# Antibody variants against D-alanyl-D-alanine carboxypeptidase

The target is D-alanyl-D-alanine carboxypeptidase: MRQWDQRSLKNLQGIHPELRRVMDRALQDSPFPFIITEGLRTIERQRELVRIGASKTLNSRHLTGHAVDLVPFVDIDKDGKVESEEMYAWPLYHRLAPAIKAAAQSENVPIVWGGDWRFKDGPHWELSWKAYPA

The starting antibody Fv (heavy chain H: and light chain L:, each numbered sequentially; target residues take no prefix): VH: QVQLVQSGAEVKKPGASVKVSCKASGYTFTDDFIHWVRQAPGQGLEWMGYIFSYSGGAKYNEKFKGKATMTSDTSASTAYMELSSLRSDDTAVYYCARFVMRIGGLDYWGQGTTVTVSS VL: DIVMTQSPSTLSASVGDRVTITCKASQSIDTRLAWYQQKPGKAPKLLISDASRLQSGVPSRFSGSGSGTEFTLTISSLQPDDFATYFCQQNYNAVFTFGQGTKLEIK

Here is the predicted structure of the unmutated complex.
């Protein structure tokens, strides 16, 4: 049974309980482990992300705990295995996405993937605005 | 103001080693990747690999496995690249650059470090 | 590895011209393509990411288009400051590759 690392546990603090349920299930069911790199975000951090071009809005679902960023987590083992060396490649996000969507479906939690957007955000997952209005 | 400041130019003899540093400021170093790119005199850009600043996990262009070693020091917000067993064809400018997945590009670059290998 | 091929290798043009540089990938990379400008003695500068996303501070005369295997960088009205070398780069997988570069020269 996979466990969250310390960084993920910190970043899951303050996350919407239903989003947490999806992430806990997805960790067990996904084709490889991943870590949560950001969860609840301050307005100051959101302004910084806009300033550096990493975000185009001050209305992020991260501000209310309705979103997480996650990345594939590769072992520091230097084996040269494709999965251990490709932790931030788009093919890995495309492999994760069906598993996370299936976990959300099994938990009956409508979820949105940033990788489906026009300007794609592969790490980003958020609760549906329709089901979870601000 | 995001900045990547690299160590100064190096002149080395064949067979020596060199370690180039890349100090980051103006953003959270552990959030992102540092990539290394080389450019030999009069040539194009050649991707060498990256390191994830948080974990120290690295991926290398196959061409540079055994030649380059990438490390990071999170307490100093600094990435390093060491080149071993230098040859004259290792003469190049070596750049560090930040990659942010959400941006989809190498958005900030160091000023470059010239490494000259001559006998 | 995904091979990125730019054309032309060298392009001569006059101020005010419309310039197009092409980049071809050896396999589909979706829209995971960036364009860089490099002037002599300087580090490259990111112009466009995700095939068409113009970066902050880059003049609006620069634009990018394409998806899959074929991509273009267009400068709608060439300015003196635009004479430089341009590189495309794929970031679809973890093994990044650059095109060989296009040197844009004043006619």
């Amino acid at each position: 049974m996979r466990q969250w690392d310390q960084r993920s546990l910190k970043n899951l603090q303050g996350i919407h309980p239903e989003l947490r349920r999806v992430m806990d299930r997805a960790l067990q069911d996904s084709p490889f482990p991943f870590i949560i790199t950001e969860g609840l975000r301050t307005i100051e951090r959101q302004r910084e992300l806009v300033r550096i071009g990493a975000s185009k809005t001050l209305n992020s679902r991260h501000l209310t705990g309705h979103a997480v960023d996650l990345v594939p987590f590769v072992d520091i083992d230097k084996d040269g295995k494709v999965e251990s060396e490709e932790m931030y490649a788009w093919p890995l996000y495309h492999r994760l996405a069906p598993a996370i969507k299936a976990a959300a479906q099994s938990e009956n939690v409508p979820i949105v993937w940033g990788g489906d957007w026009r300007f794609k955000d592969g790490p980003h997952w958020e609760l549906s605005w329709k089901a979870y209005p601000a | 103001q995001v900045q990547l400041v690299q160590s100064g130019a190096e002149v080395k003899k064949p067979g020596a080693s060199v370690k180039v540093s890349c100090k980051a400021s103006g953003y959270t170093f552990t959030d992102d990747f540092i990539h290394w790119v080389r450019q030999a005199p009069g040539q194009g850009l050649e991707w060498m690999g990256y390191i994830f600043s948080y974990s120290g996990g690295a991926k290398y262009n196959e061409k540079f496995k055994g030649k380059a070693t990438m490390t990071s020091d999170t307490s100093a917000s600094t990435a390093y690249m060491e080149l071993s067993s230098l040859r004259s064809d290792d003469t190049a400018v070596y750049y560090c650059a930040r990659f942010v997945m959400r941006i989809g590009g190498l958005d900030y670059w160091g000023q470059g470090t010239t490494v000259t290998v001559s006998s | 590895d995904i091979v990125m091929t730019q054309s032309p290798s060298t392009l001569s043009a006059s101020v005010g011209d419309r310039v197009t540089i092409t980049c071809k990938a050896s396999q589909s990379i979706d829209t995971r393509l960036a364009w860089y400008q490099q002037k002599p003695g300087k580090a490259p500068k990111l112009l466009i990411s995700d095939a068409s996303r113009l970066q902050s501070g880059v003049p609006s005369r620069f634009s990018g288009s394409g998806s899959g295997t074929e991509f273009t960088l267009t400068i709608s009205s060439l300015q003196p400051d635009d004479f430089a070398t341009y590189f495309c780069q794929q970031n679809y997988n973890a093994v990044f590759t650059f095109g060989q570069g296009t040197k844009l020269e004043i006619k």

All structures and binding effects described here are computed predictions, not experimental measurements.

1. The first mutant pairs H:Y54→R with L:D50→Q. It outperforms the starting design in silico and becomes the template, the design on which further swaps are made. L:D50 only grazes the target loop from R118 to K120, whereas glutamine rests against F119 and K120 and hydrogen-bonds to the K120 backbone. H:R54 lies against R7 as the tyrosine does, despite bringing two positive charges together. Elsewhere, H:H35 gains packing and a hydrogen bond with Y88, and L:D30 a hydrogen bond to W90. The glutamine's closer fit is a plausible cause, but neither swap is tested alone.

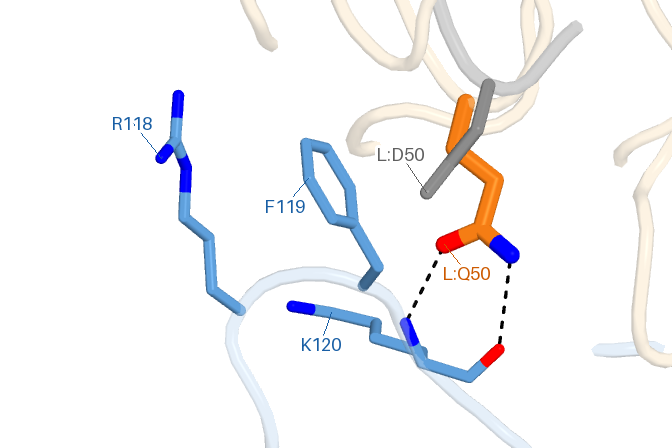
L:D50→Q beside R118, F119 and K120, with the old side chain in gray, the new one in orange and target residues in blue. In every panel, a dashed line is a polar contact in that particular model; some don't hold up in repeat predictions, and the text doesn't count them.

2. With H:K59→R, predicted performance is about level, so the template stays. Both side chains lie against E85 and form a salt bridge with it, which suggests that either long, positive residue can do this job.

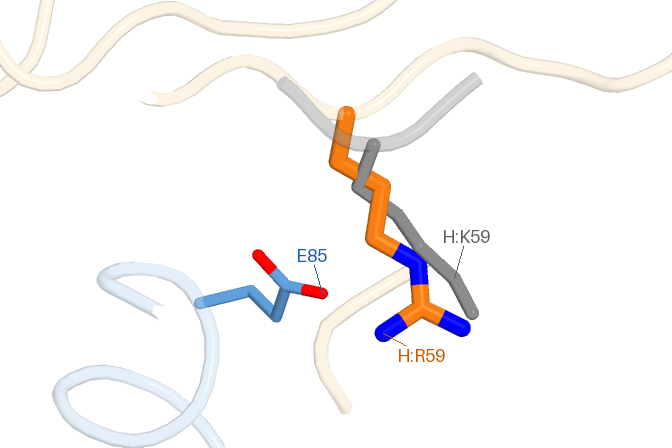
H:K59→R next to target residue E85.

3. The swap L:F96→K underperforms the template in silico and is dropped. Lysine still touches Y88, but it offers a flexible, charged chain in place of a flat aromatic ring. It probably matches the tyrosine less well, and its charge may be costly to shield from water.

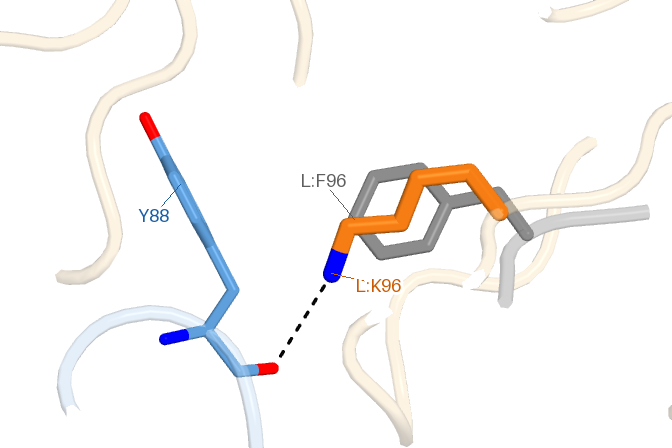
L:F96→K next to target residue Y88.

4. Combining H:F52→W and L:Y92→F makes little computed difference, and neither is kept. The larger tryptophan retains contact with M87 and also reaches S84, to no evident benefit. L:F92 preserves the packing against W90 and P91 and the backbone-to-backbone hydrogen bond with W90, so the tyrosine hydroxyl looks dispensable.

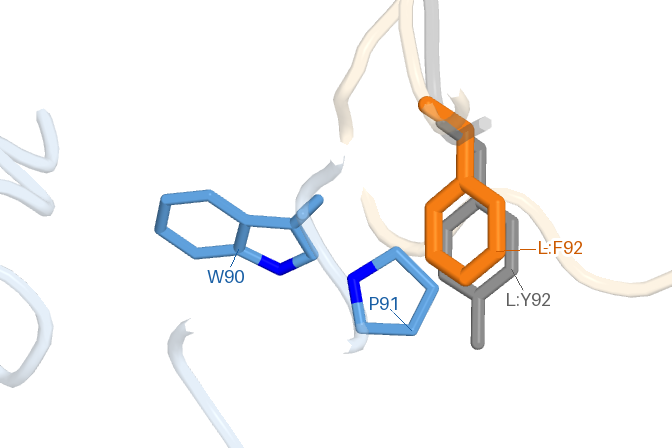
L:Y92→F with target residues W90 and P91.

5. A mutant carrying H:F33→E, H:R54→L and L:Y92→R underperforms by a wide margin in silico, leaving the template in place. In the template, H:F33 sits against S84, M87 and Y88, H:R54 against R7, and L:Y92 against W90 and P91. The mutant cannot be placed reliably on the target, so its contacts are unknown. Replacing two rings with charged groups beside largely nonpolar side chains could be the trouble, though no single swap can be blamed.

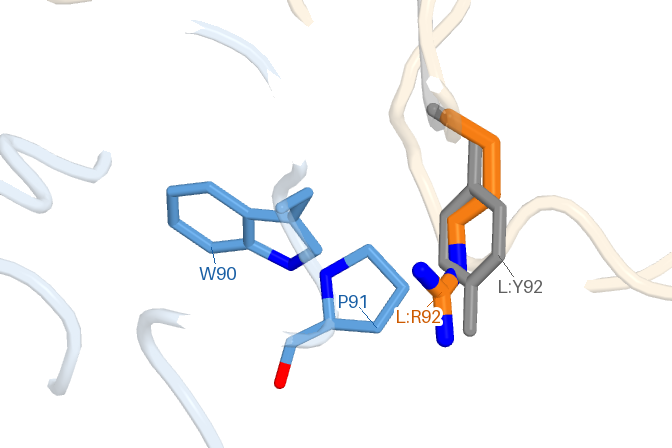
L:Y92→R near W90 and P91, with the mutant overlaid on the template's pose.

6. Together, H:Y50→G, H:K59→F and L:Y92→F underperform in silico and are set aside. Glycine gives up the tyrosine's contacts with S84 and Y88. H:F59 reaches Y88 but cannot form the lysine's salt bridge with E85. Since L:F92 again keeps its contacts and is tolerated in mutant 4, the heavy-chain swaps are the likelier cause.

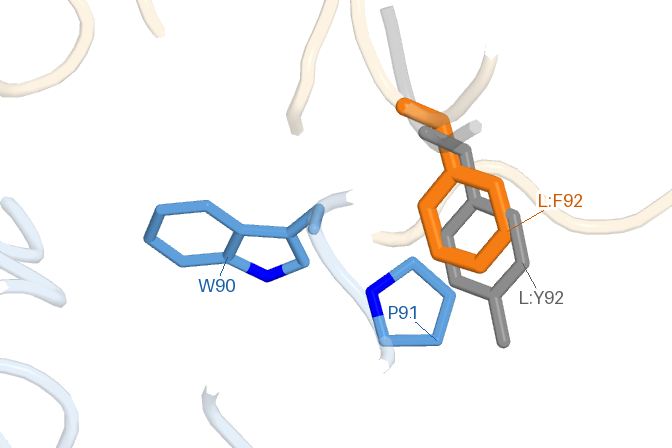
The L:Y92→F swap of mutant 6, beside W90 and P91.

7. On its own, L:R32→Q outperforms the template in silico and is carried forward. Both residues lean on W90, and glutamine adds a hydrogen bond to it. Meanwhile, L:D30 loses its own hydrogen bond to W90, and H:H35 its packing with Y88. Because one bond to W90 replaces another, the gain may owe more to having a shorter, neutral side chain here. In the starting design, the arginine sits close to the similarly charged K120.

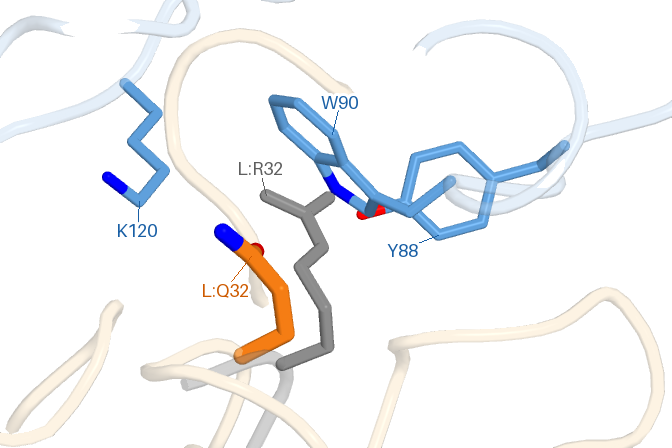
L:R32→Q among target residues Y88, W90 and K120.

8. Next come H:F33→P, H:F52→N and L:N93→D, a set that outperforms in silico and gives the new template. Proline touches both M87 and Y88, where H:F33 in the preceding template meets only Y88. H:F52 has no stable partner by this stage, while the smaller, polar asparagine hydrogen-bonds to E85. Position L:93 remains on the fringe. Further off, H:H35 regains its packing with Y88 and H:K59 forms a salt bridge with E86, while H:R102 loses both a salt bridge with D69 and a close approach to the positive R41. A better fit along E85 to Y88 may explain the result, but the credit belongs to the set.

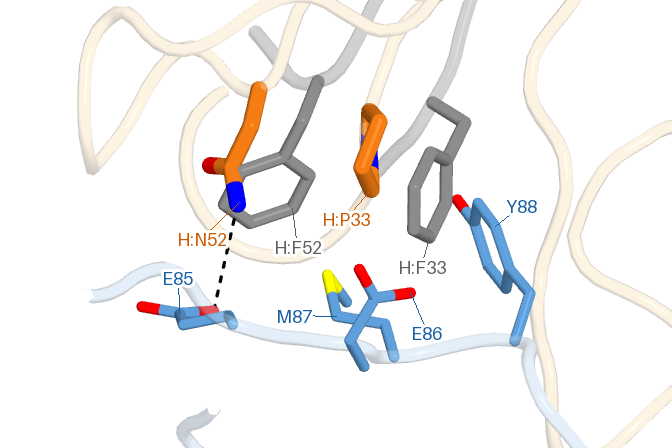
H:F33→P and H:F52→N alongside E85, E86, M87 and Y88.

9. The combination of H:R54→E, H:R102→G and L:Q50→D underperforms heavily in silico and is not retained. H:E54 turns a like-charge pairing with R7 into a salt bridge, but H:G102 forfeits the arginine's packing and salt bridge with D121. L:D50 keeps the F119 contact and the bond to the K120 backbone, yet no longer nestles against K120. Other contacts rearrange: H:P33 leaves Y88 and H:R98 loses its bond to the I52 backbone, while new contacts form with S84, I52 and G53. The losses around K120 and D121 plausibly outweigh the attractive new charge pair, although the swaps cannot be separated.

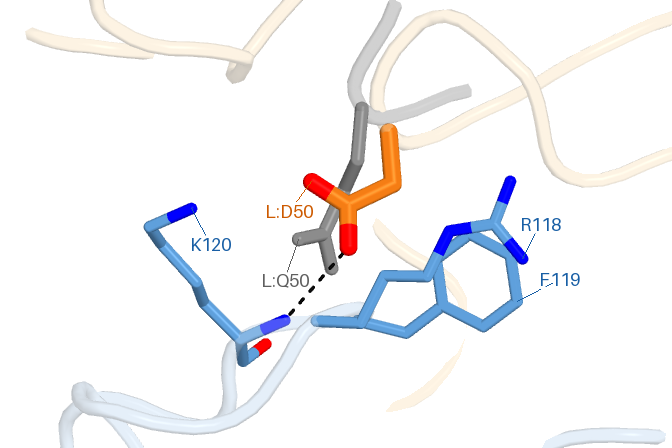
L:Q50→D beside target residues R118, F119 and K120.

10. H:G26→N leaves the prediction essentially unchanged, and the template stands. This position hydrogen-bonds to R51 through its own backbone, which asparagine does just as glycine does.

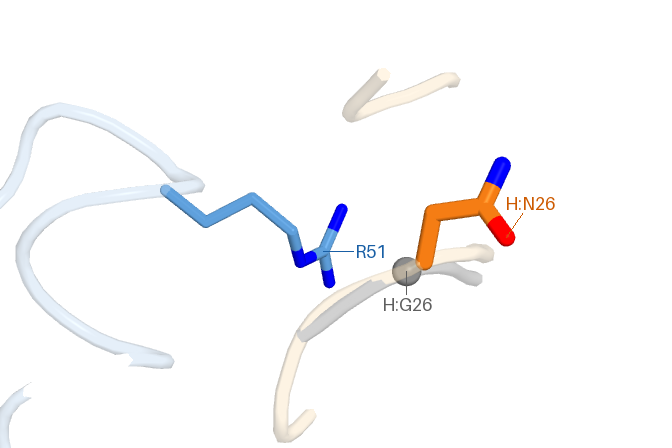
H:G26→N next to target residue R51.

11. The mutant with H:T28→N, H:G57→A and H:I103→L roughly ties the template in silico and is not adopted. The original residues only brush the target: H:T28 at R45 and E48, H:G57 at K81, and H:I103 at G53 and A54. None of the replacements holds a consistent contact, so there is apparently little to lose at these edges.

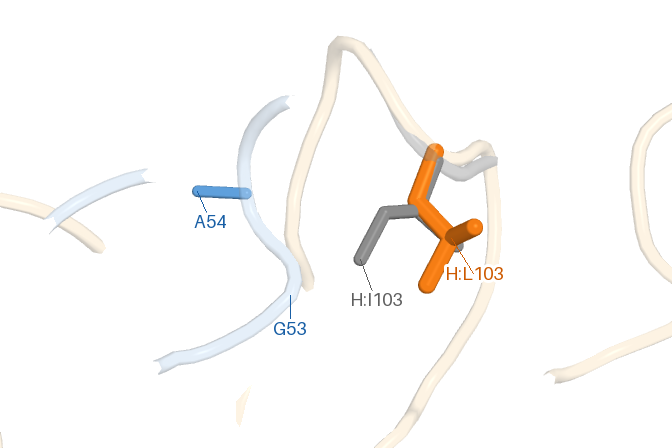
H:I103→L near target residues G53 and A54.

12. Swapping in H:R54→K and L:D93→S has no clear computed effect, so the template carries on. Lysine reproduces the arginine's contact with R7, including the nearness of like charges. Serine, like aspartate, merely skims Y88.

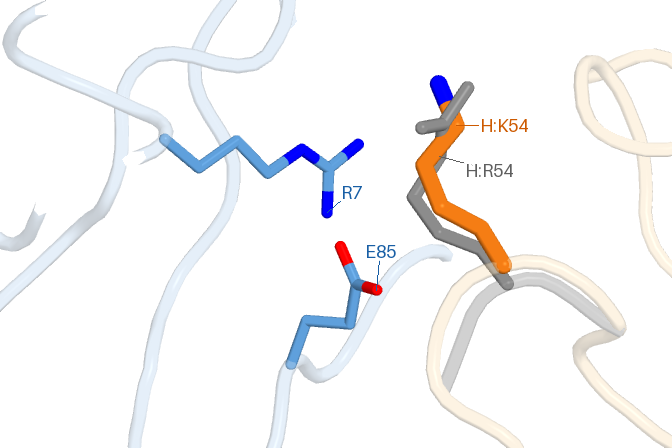
H:R54→K with target residues R7 and E85.

13. For H:D107→N, the modelled result is on a par with the template, which is kept. Either residue makes only glancing contact with I52, and the negative charge seems to matter little.

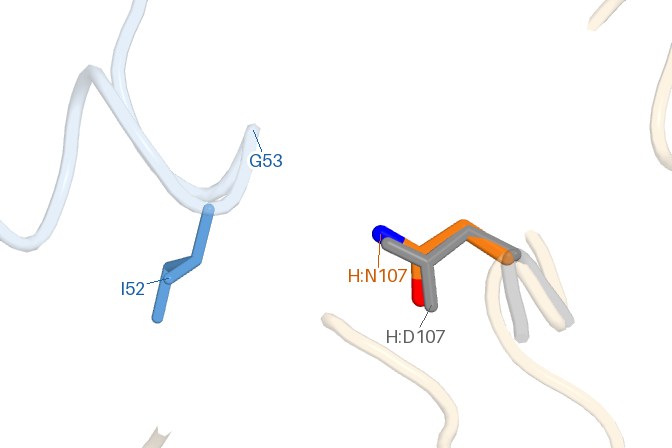
H:D107→N near target residues I52 and G53.

14. H:Y27→M, L:Q32→V and L:A94→K together perform about as well as the template in silico and do not replace it. Methionine loosens the contact with I52, and L:K94 stays peripheral, near I76, D77 and E86. Valine still rests on W90 without the hydrogen bond, while L:D93 picks up a contact with P91. This fits the idea that size and neutrality count for more at L:32 than that bond, though the swaps could be offsetting one another.

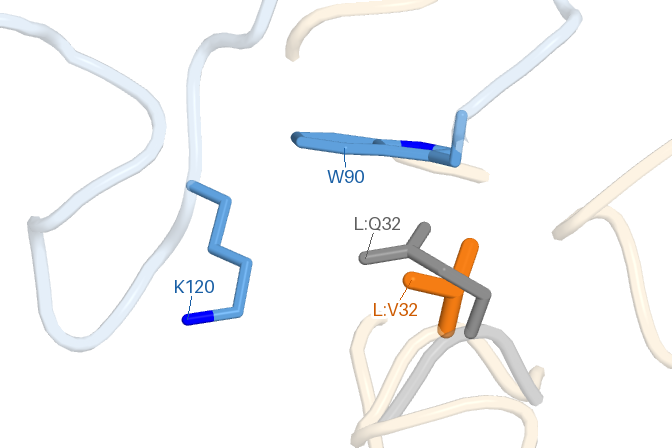
L:Q32→V with target residues W90 and K120.

The best design overall is mutant 8, which far outperforms the starting antibody in silico. It carries H:F33→P, H:F52→N, H:Y54→R, L:R32→Q, L:D50→Q and L:N93→D.

Its sequence is: VH: QVQLVQSGAEVKKPGASVKVSCKASGYTFTDDPIHWVRQAPGQGLEWMGYINSRSGGAKYNEKFKGKATMTSDTSASTAYMELSSLRSDDTAVYYCARFVMRIGGLDYWGQGTTVTVSS VL: DIVMTQSPSTLSASVGDRVTITCKASQSIDTQLAWYQQKPGKAPKLLISQASRLQSGVPSRFSGSGSGTEFTLTISSLQPDDFATYFCQQNYDAVFTFGQGTKLEIK

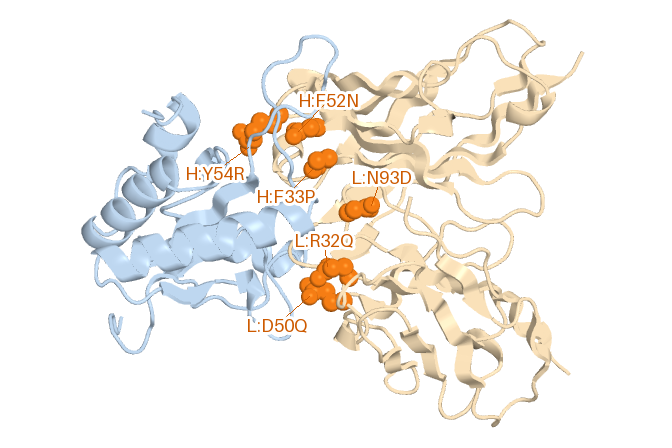
The final complex, with the target in pale blue, the binder in pale orange and side chains that differ from the start as orange spheres.

So what does this target want? The predictions favor ring-shaped and nonpolar side chains around Y88 and W90. H:P33, H:H35, H:Y50, H:F99 and L:F96 gather around Y88, and H:M101 spans Y88, W90, Y93 and P123. Against W90 and P91, either tyrosine or phenylalanine appears to serve at L:92, accompanied by a modestly sized neutral residue such as glutamine at L:32.

Around that core, the models favor polar partners: asparagine at H:52 for E85, lysine or arginine at H:59 for the acidic E85 and E86, glutamine at L:50 for F119 and K120, and arginine at H:102 for D121. Much of this support comes from combined swaps. The changes to avoid, by the same predictions, are putting charges in place of the core's rings, returning arginine to L:32, and stripping H:Y50 or H:R102 down to glycine. The swaps tried at the lightly touching rim bring little predicted gain or loss.